# Editing a minibinder against a nuclear transport factor 2 family protein

The target is a nuclear transport factor 2 family protein from an unclassified Hymenobacter, possibly a single domain of it.

Target sequence: MHQLLIGCFCLLGPAVLAQASKPQLLKLSKPALFEKLTDDLEADRLFRLYRTDLKLKQVTRNRHEPTVKDSVLIANTPDDRLTLLKNRYNTLLVGATFTSTKVSFGGLKVGVTKAVFCRTFHLSPVYTTYAFTDGMEDFVQLTCTFANGKLKAVEYRYLINPDAID

Starting binder, 80 residues: SEKLREFLEQIRNLGDYYKNRLKKTNDEEDQRRILAFAKQAVREIIRKAKREGLSPDEIEKLRELFEELFEQLIEEARSN

The target site includes an acidic stretch from Glu35 to Asp44, strand residues around Leu92 and Tyr158, and loops carrying His64, Asp134 to Phe139, and Asp166. The binder lays helix 2 across it, supported by helices 1 and 3. All structures and binding outcomes here are computed, not measured. Each mutant is built on the baseline, the best design so far, and compared with it.

## 1. I34K/R63Q

Binder Ile34, on helix 2, has no steady target contact, while binder Arg63, on helix 3, forms a salt bridge with target Glu35. Predicted binding is much weaker. Lys34 pairs with target Asp166 but sits near the target's positive Arg63, and Gln63 loses the bridge. Either edit could be responsible.

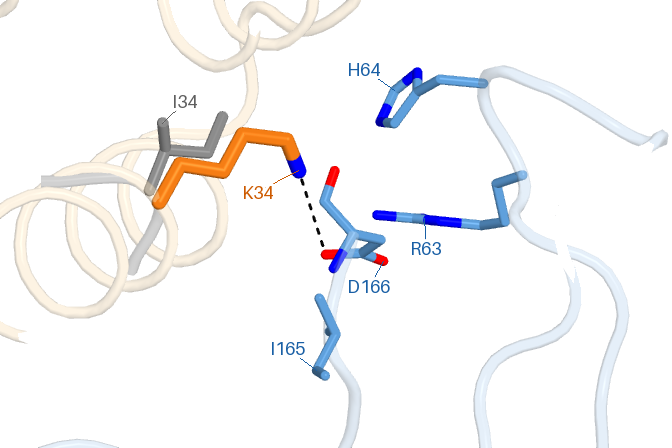
I34K, with the old side chain gray, the new one orange, and target Arg63, His64 and Asp166 blue. Here and below, any dashes link polar atoms that lie close in one sampled model; a bond that most other predictions lack is treated as absent in the text.

## 2. Q40L

Gln40, midway along binder helix 2, hydrogen-bonds to target Asp134 and Tyr156 and rests against Val140 and Tyr158. The mutant ranks far lower. Leucine keeps the packing but cannot make those hydrogen bonds, suggesting that the polar amide matters here.

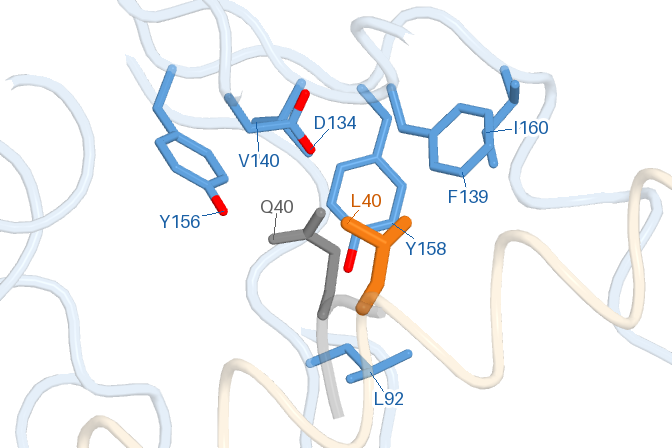
Q40L among target Asp134, Val140, Tyr156 and Tyr158.

## 3. F37A

Binder Phe37, on helix 2, lies against target Leu92, Tyr158 and Ile165. Trimming it to alanine is predicted to weaken binding. The methyl group only grazes Leu92 and Tyr158, probably leaving this hydrophobic patch poorly covered.

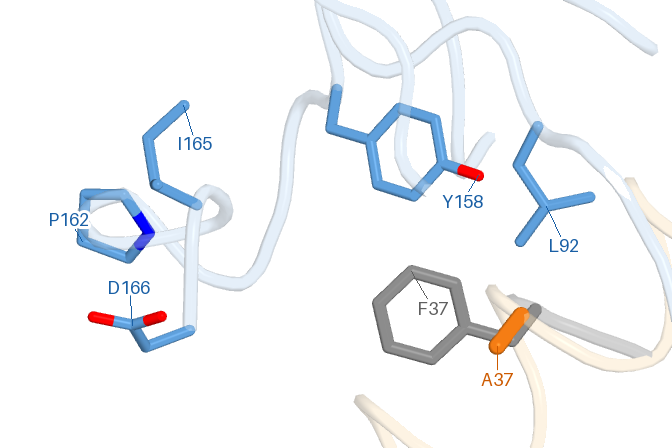
F37A beside target Leu92, Tyr158 and Ile165.

## 4. L14I

On binder helix 1, Leu14 just brushes target Tyr89 and Asn90. The isoleucine mutant ranks about the same and is not kept. Ile14 makes fuller contact with Tyr89, apparently too small a change to matter.

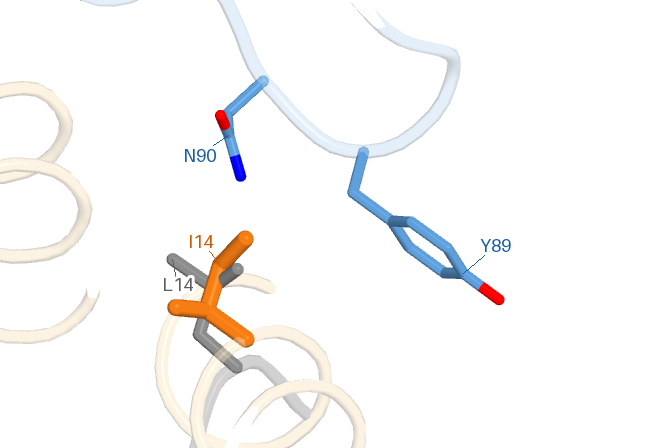
L14I near target Tyr89 and Asn90.

## 5. L35F

Leu35, on binder helix 2, leans on target Phe139. The phenylalanine mutant underperforms in silico. The new ring finds no steady contact, and the salt bridge from binder Arg32 to target Glu137 disappears. The bulkier side chain may fit this loop poorly.

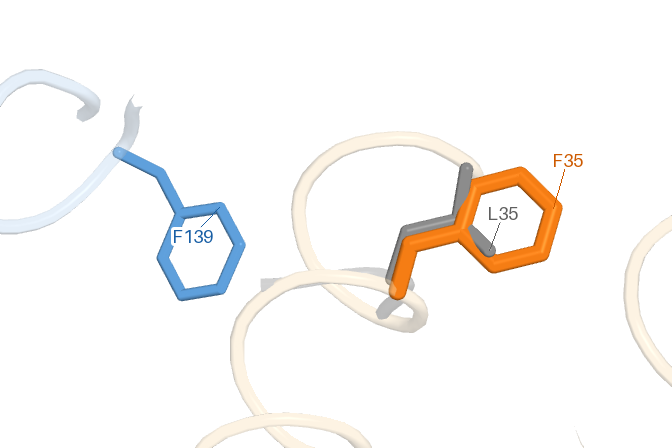
L35F with target Phe139.

## 6. R21Y/F37M

Binder Arg21, on helix 1, forms a salt bridge with target Asp166, and binder Phe37 covers the patch around target Leu92. Together the edits are predicted to strengthen binding, and this mutant becomes the baseline.

Tyr21 lies along target Asn62, His64 and Glu65, hydrogen-bonding to Asn62, while Met37 retains contact with Leu92. The tyrosine may give a broader hold on that loop, and methionine offers hydrophobic reach that alanine lacks, but their contributions cannot be separated.

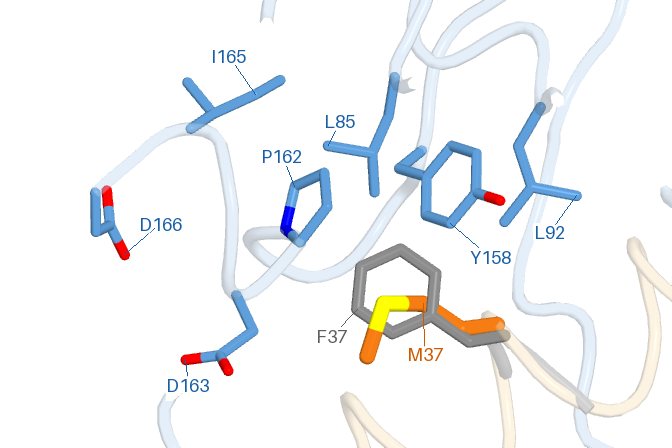
F37M among target Leu92, Tyr158, Ile165 and Asp166.

## 7. L35E/R47Y

Binder Leu35 touches target Phe139. Farther along helix 2, Arg47 hydrogen-bonds to target Thr38 and contacts Asp39 and Glu42. The mutant ranks far lower, and its placement on the target is too uncertain to assign contacts. Putting a charge beside an aromatic ring and removing a cation from an acidic patch are both plausible causes.

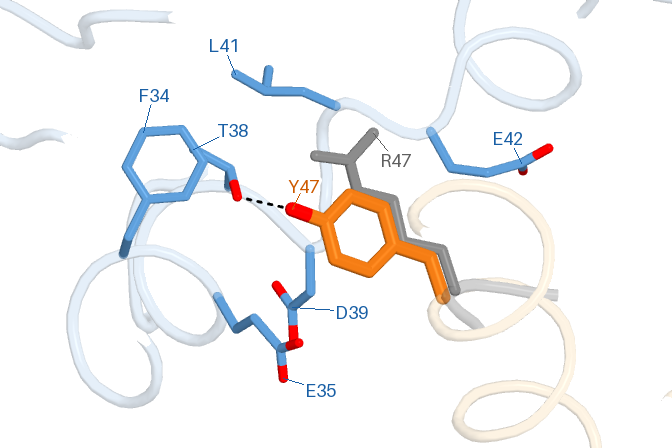
R47Y near target Thr38, Asp39 and Glu42.

## 8. E44N

Binder Glu44, on helix 2, sits against target Glu42 and Ala43 and hydrogen-bonds to the Ala43 backbone. Predicted binding is stronger with asparagine, so E44N joins the baseline.

Asn44 still touches Glu42 and now bonds to the backbone of target Thr91. Binder Gln40 also changes partners, giving up target Asp134 and Tyr156 for Leu92 and the Leu93 backbone. Removing a negative charge beside Glu42 probably relieves repulsion, and the rearranged hydrogen bonds may contribute.

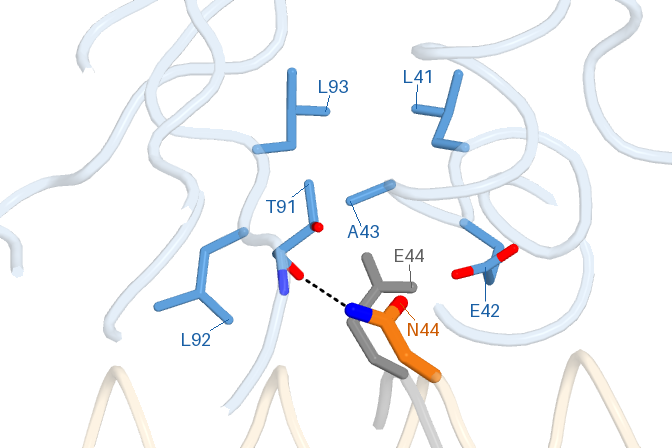
E44N among target Glu42, Ala43 and Thr91.

## 9. A41E

Ala41, on binder helix 2, makes only glancing contact with target Asn90 and Leu92. Glutamate here is expected to hurt binding considerably. It hydrogen-bonds to Asn90, but binder Tyr17 and Tyr18 lose their respective contacts with target Tyr89 and Asn90. A larger, charged group likely crowds this spot and is costly to strip of water.

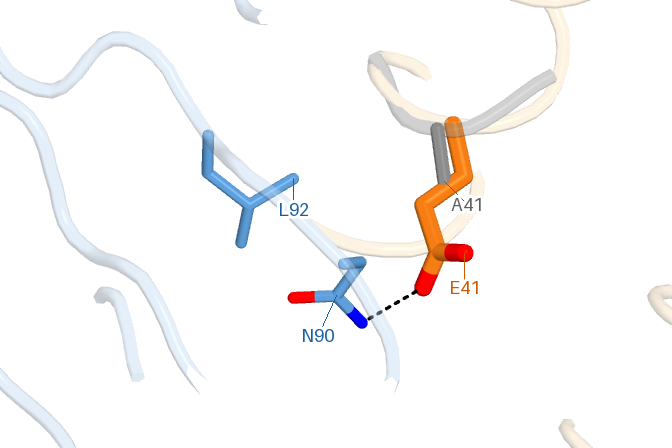
A41E facing target Asn90 and Leu92.

## 10. Q40N

Binder Gln40 now contacts target Leu92 and hydrogen-bonds to Tyr158 and the Leu93 backbone. The shorter asparagine ranks lower. It keeps both hydrogen bonds, so the contacts offer little explanation, although reduced packing against Leu93 hints that glutamine's length fits better.

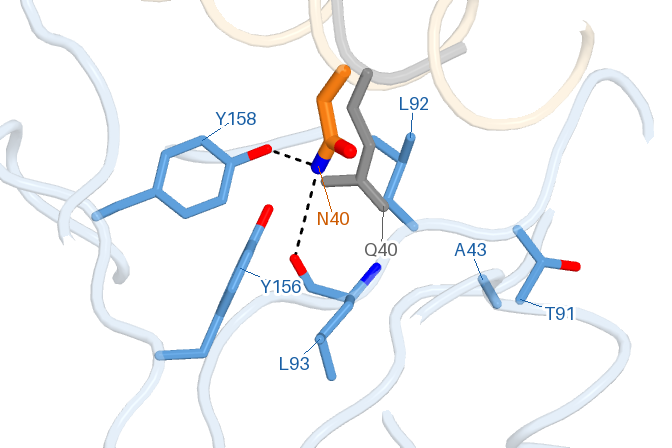
Q40N beside target Leu92, Leu93 and Tyr158.

## 11. Y17R

Tyr17, on binder helix 1, rests on target Tyr89. The arginine mutant outperforms the baseline in silico and replaces it. Arg17 also lies on Tyr89, while binder Tyr18 loses its hydrogen bond to target Asn90. No added contact explains the gain, but a cation may suit the aromatic ring or the generally acidic site.

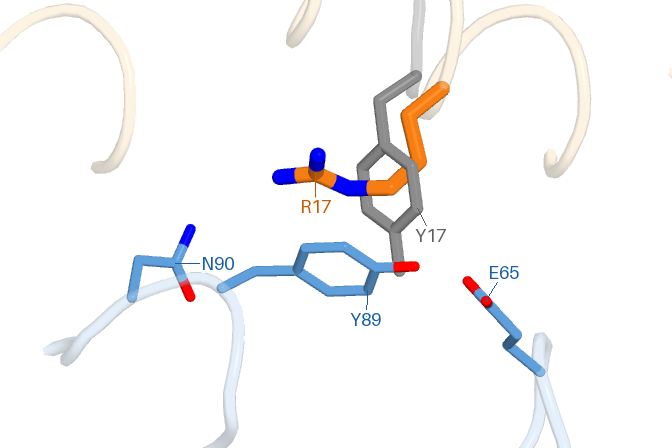
Y17R with target Glu65, Tyr89 and Asn90.

## 12. E29Q

Glu29, early in binder helix 2, skims target Asn161 and Ala164. Predicted binding is essentially unchanged, and the baseline stays. Gln29 has no steady partner, consistent with a peripheral position where charge matters little.

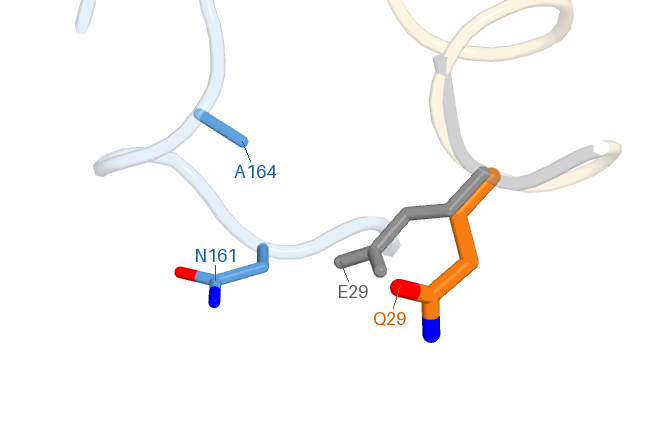
E29Q near target Asn161 and Ala164.

## 13. N44P

Binder Asn44 touches target Glu42 and bonds to the Thr91 backbone. Proline is predicted to weaken binding sharply. It loses that bond and scarcely reaches Glu42, and binder Met37 comes off target Leu92. Lacking a backbone NH, proline probably also distorts the main binding helix.

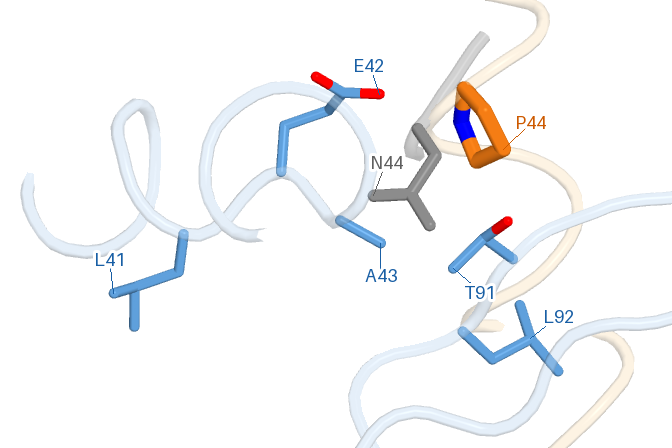
N44P among target Glu42, Thr91 and Leu92.

## 14. R17F

Binder Arg17 lies against target Tyr89. With phenylalanine, predicted binding is weaker. The Tyr89 contact persists, and binder Tyr18 even regains its bond to target Asn90. Both aromatic residues trail arginine here, which points toward a benefit from positive charge.

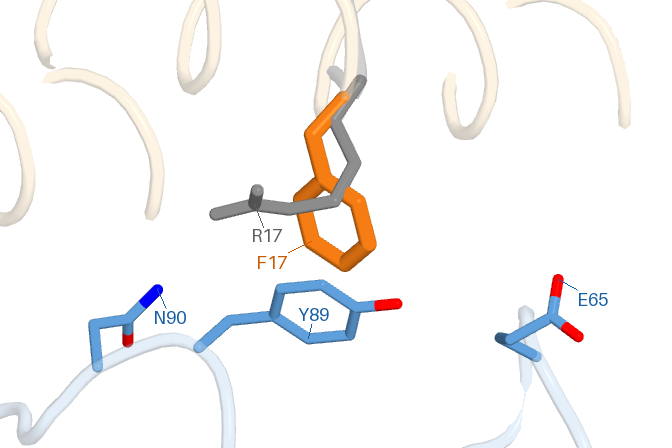
R17F beside target Glu65, Tyr89 and Asn90.

## 15. R47W

Binder Arg47 hydrogen-bonds to the side chain and backbone of target Thr38, beside Asp39 and Glu42. Tryptophan is expected to hurt binding. It covers the same residues plus target Leu41 but makes neither bond. Extra packing seems a poor substitute for a positively charged donor on this acidic surface.

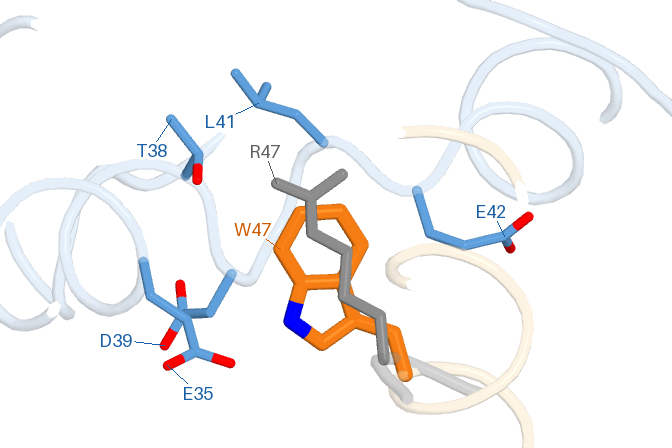
R47W against target Thr38, Asp39, Leu41 and Glu42.

## 16. N44Y/K50N

On binder helix 2, Asn44 bonds to target Thr91, and Lys50 forms salt bridges with target Glu35 and Asp39. The mutant underperforms by a wide margin in silico. Tyr44 bonds instead to the backbone of target Leu41 and touches Glu42, Ala43 and Leu92, while Asn50 has no steady contact. The lost bridges, the added bulk or both may be to blame.

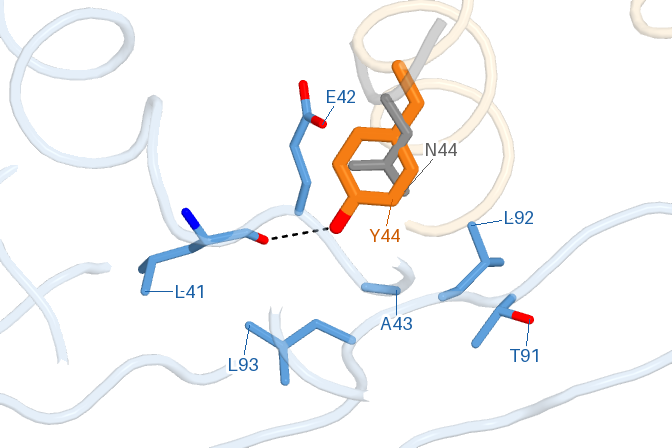
N44Y among target Leu41, Glu42, Ala43 and Leu92.

## 17. R17K

Lysine replaces binder Arg17, whose partner is target Tyr89. The mutant ranks about level, and arginine stays. Lys17 preserves the contact, supporting the inference that either long, positive side chain serves here.

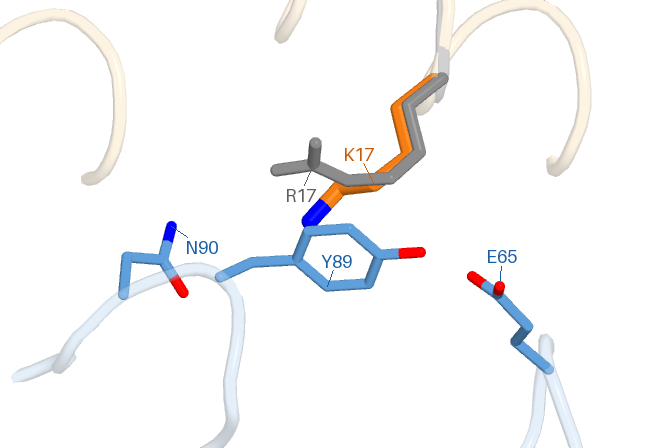
R17K near target Glu65, Tyr89 and Asn90.

## The resulting design

The best design is mutant 11, which carries Y17R/R21Y/F37M/E44N. Its predicted binding is much stronger than that of the starting binder, and its interface is modelled with confidence.

Final sequence: SEKLREFLEQIRNLGDRYKNYLKKTNDEEDQRRILAMAKQAVRNIIRKAKREGLSPDEIEKLRELFEELFEQLIEEARSN

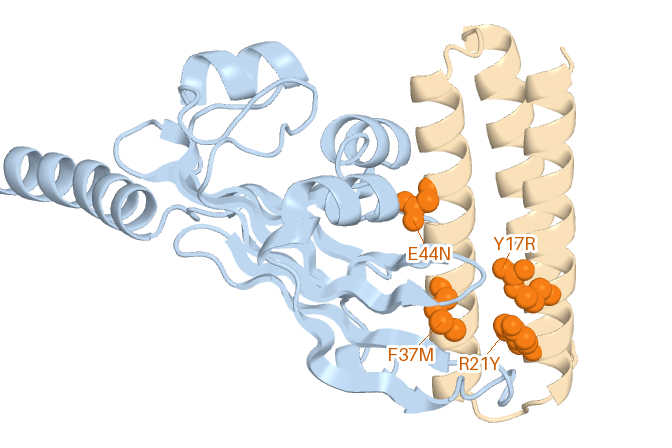
The final complex, with the target pale blue, the binder pale orange and the edited side chains as orange spheres.

## What this target wants from a binder

The predictions favor an unbroken helix 2 that presents positive side chains to the target's acidic residues. Binder Arg47, Lys48, Lys50 and Arg51 line the target stretch from Glu35 to Asp44, joined by Arg63 of binder helix 3. Binder Lys39 and Arg43 pair with target Asp134, and binder Arg32 with target Glu137.

In the middle of the interface, they favor neutral amides that reach the target backbone: glutamine at binder position 40 and asparagine at 44. Hydrophobic contacts lie alongside, with binder Leu35, Ala36 and Phe70 on target Phe139. Binder position 37 appears to need a sizeable hydrophobic residue against target Leu92, while position 41 does better as alanine than glutamate. On helix 1, arginine or lysine at 17 suits target Tyr89, and tyrosine at 21, tested only together with Met37, covers target His64 and Glu65.

The predictions disfavor proline or an acid at binder position 44, leucine or asparagine at 40, alanine at 37, and phenylalanine at 35. Every mutant that removes a positive charge facing the acidic stretch also ranks lower, although only R47W tests such a loss without a second edit.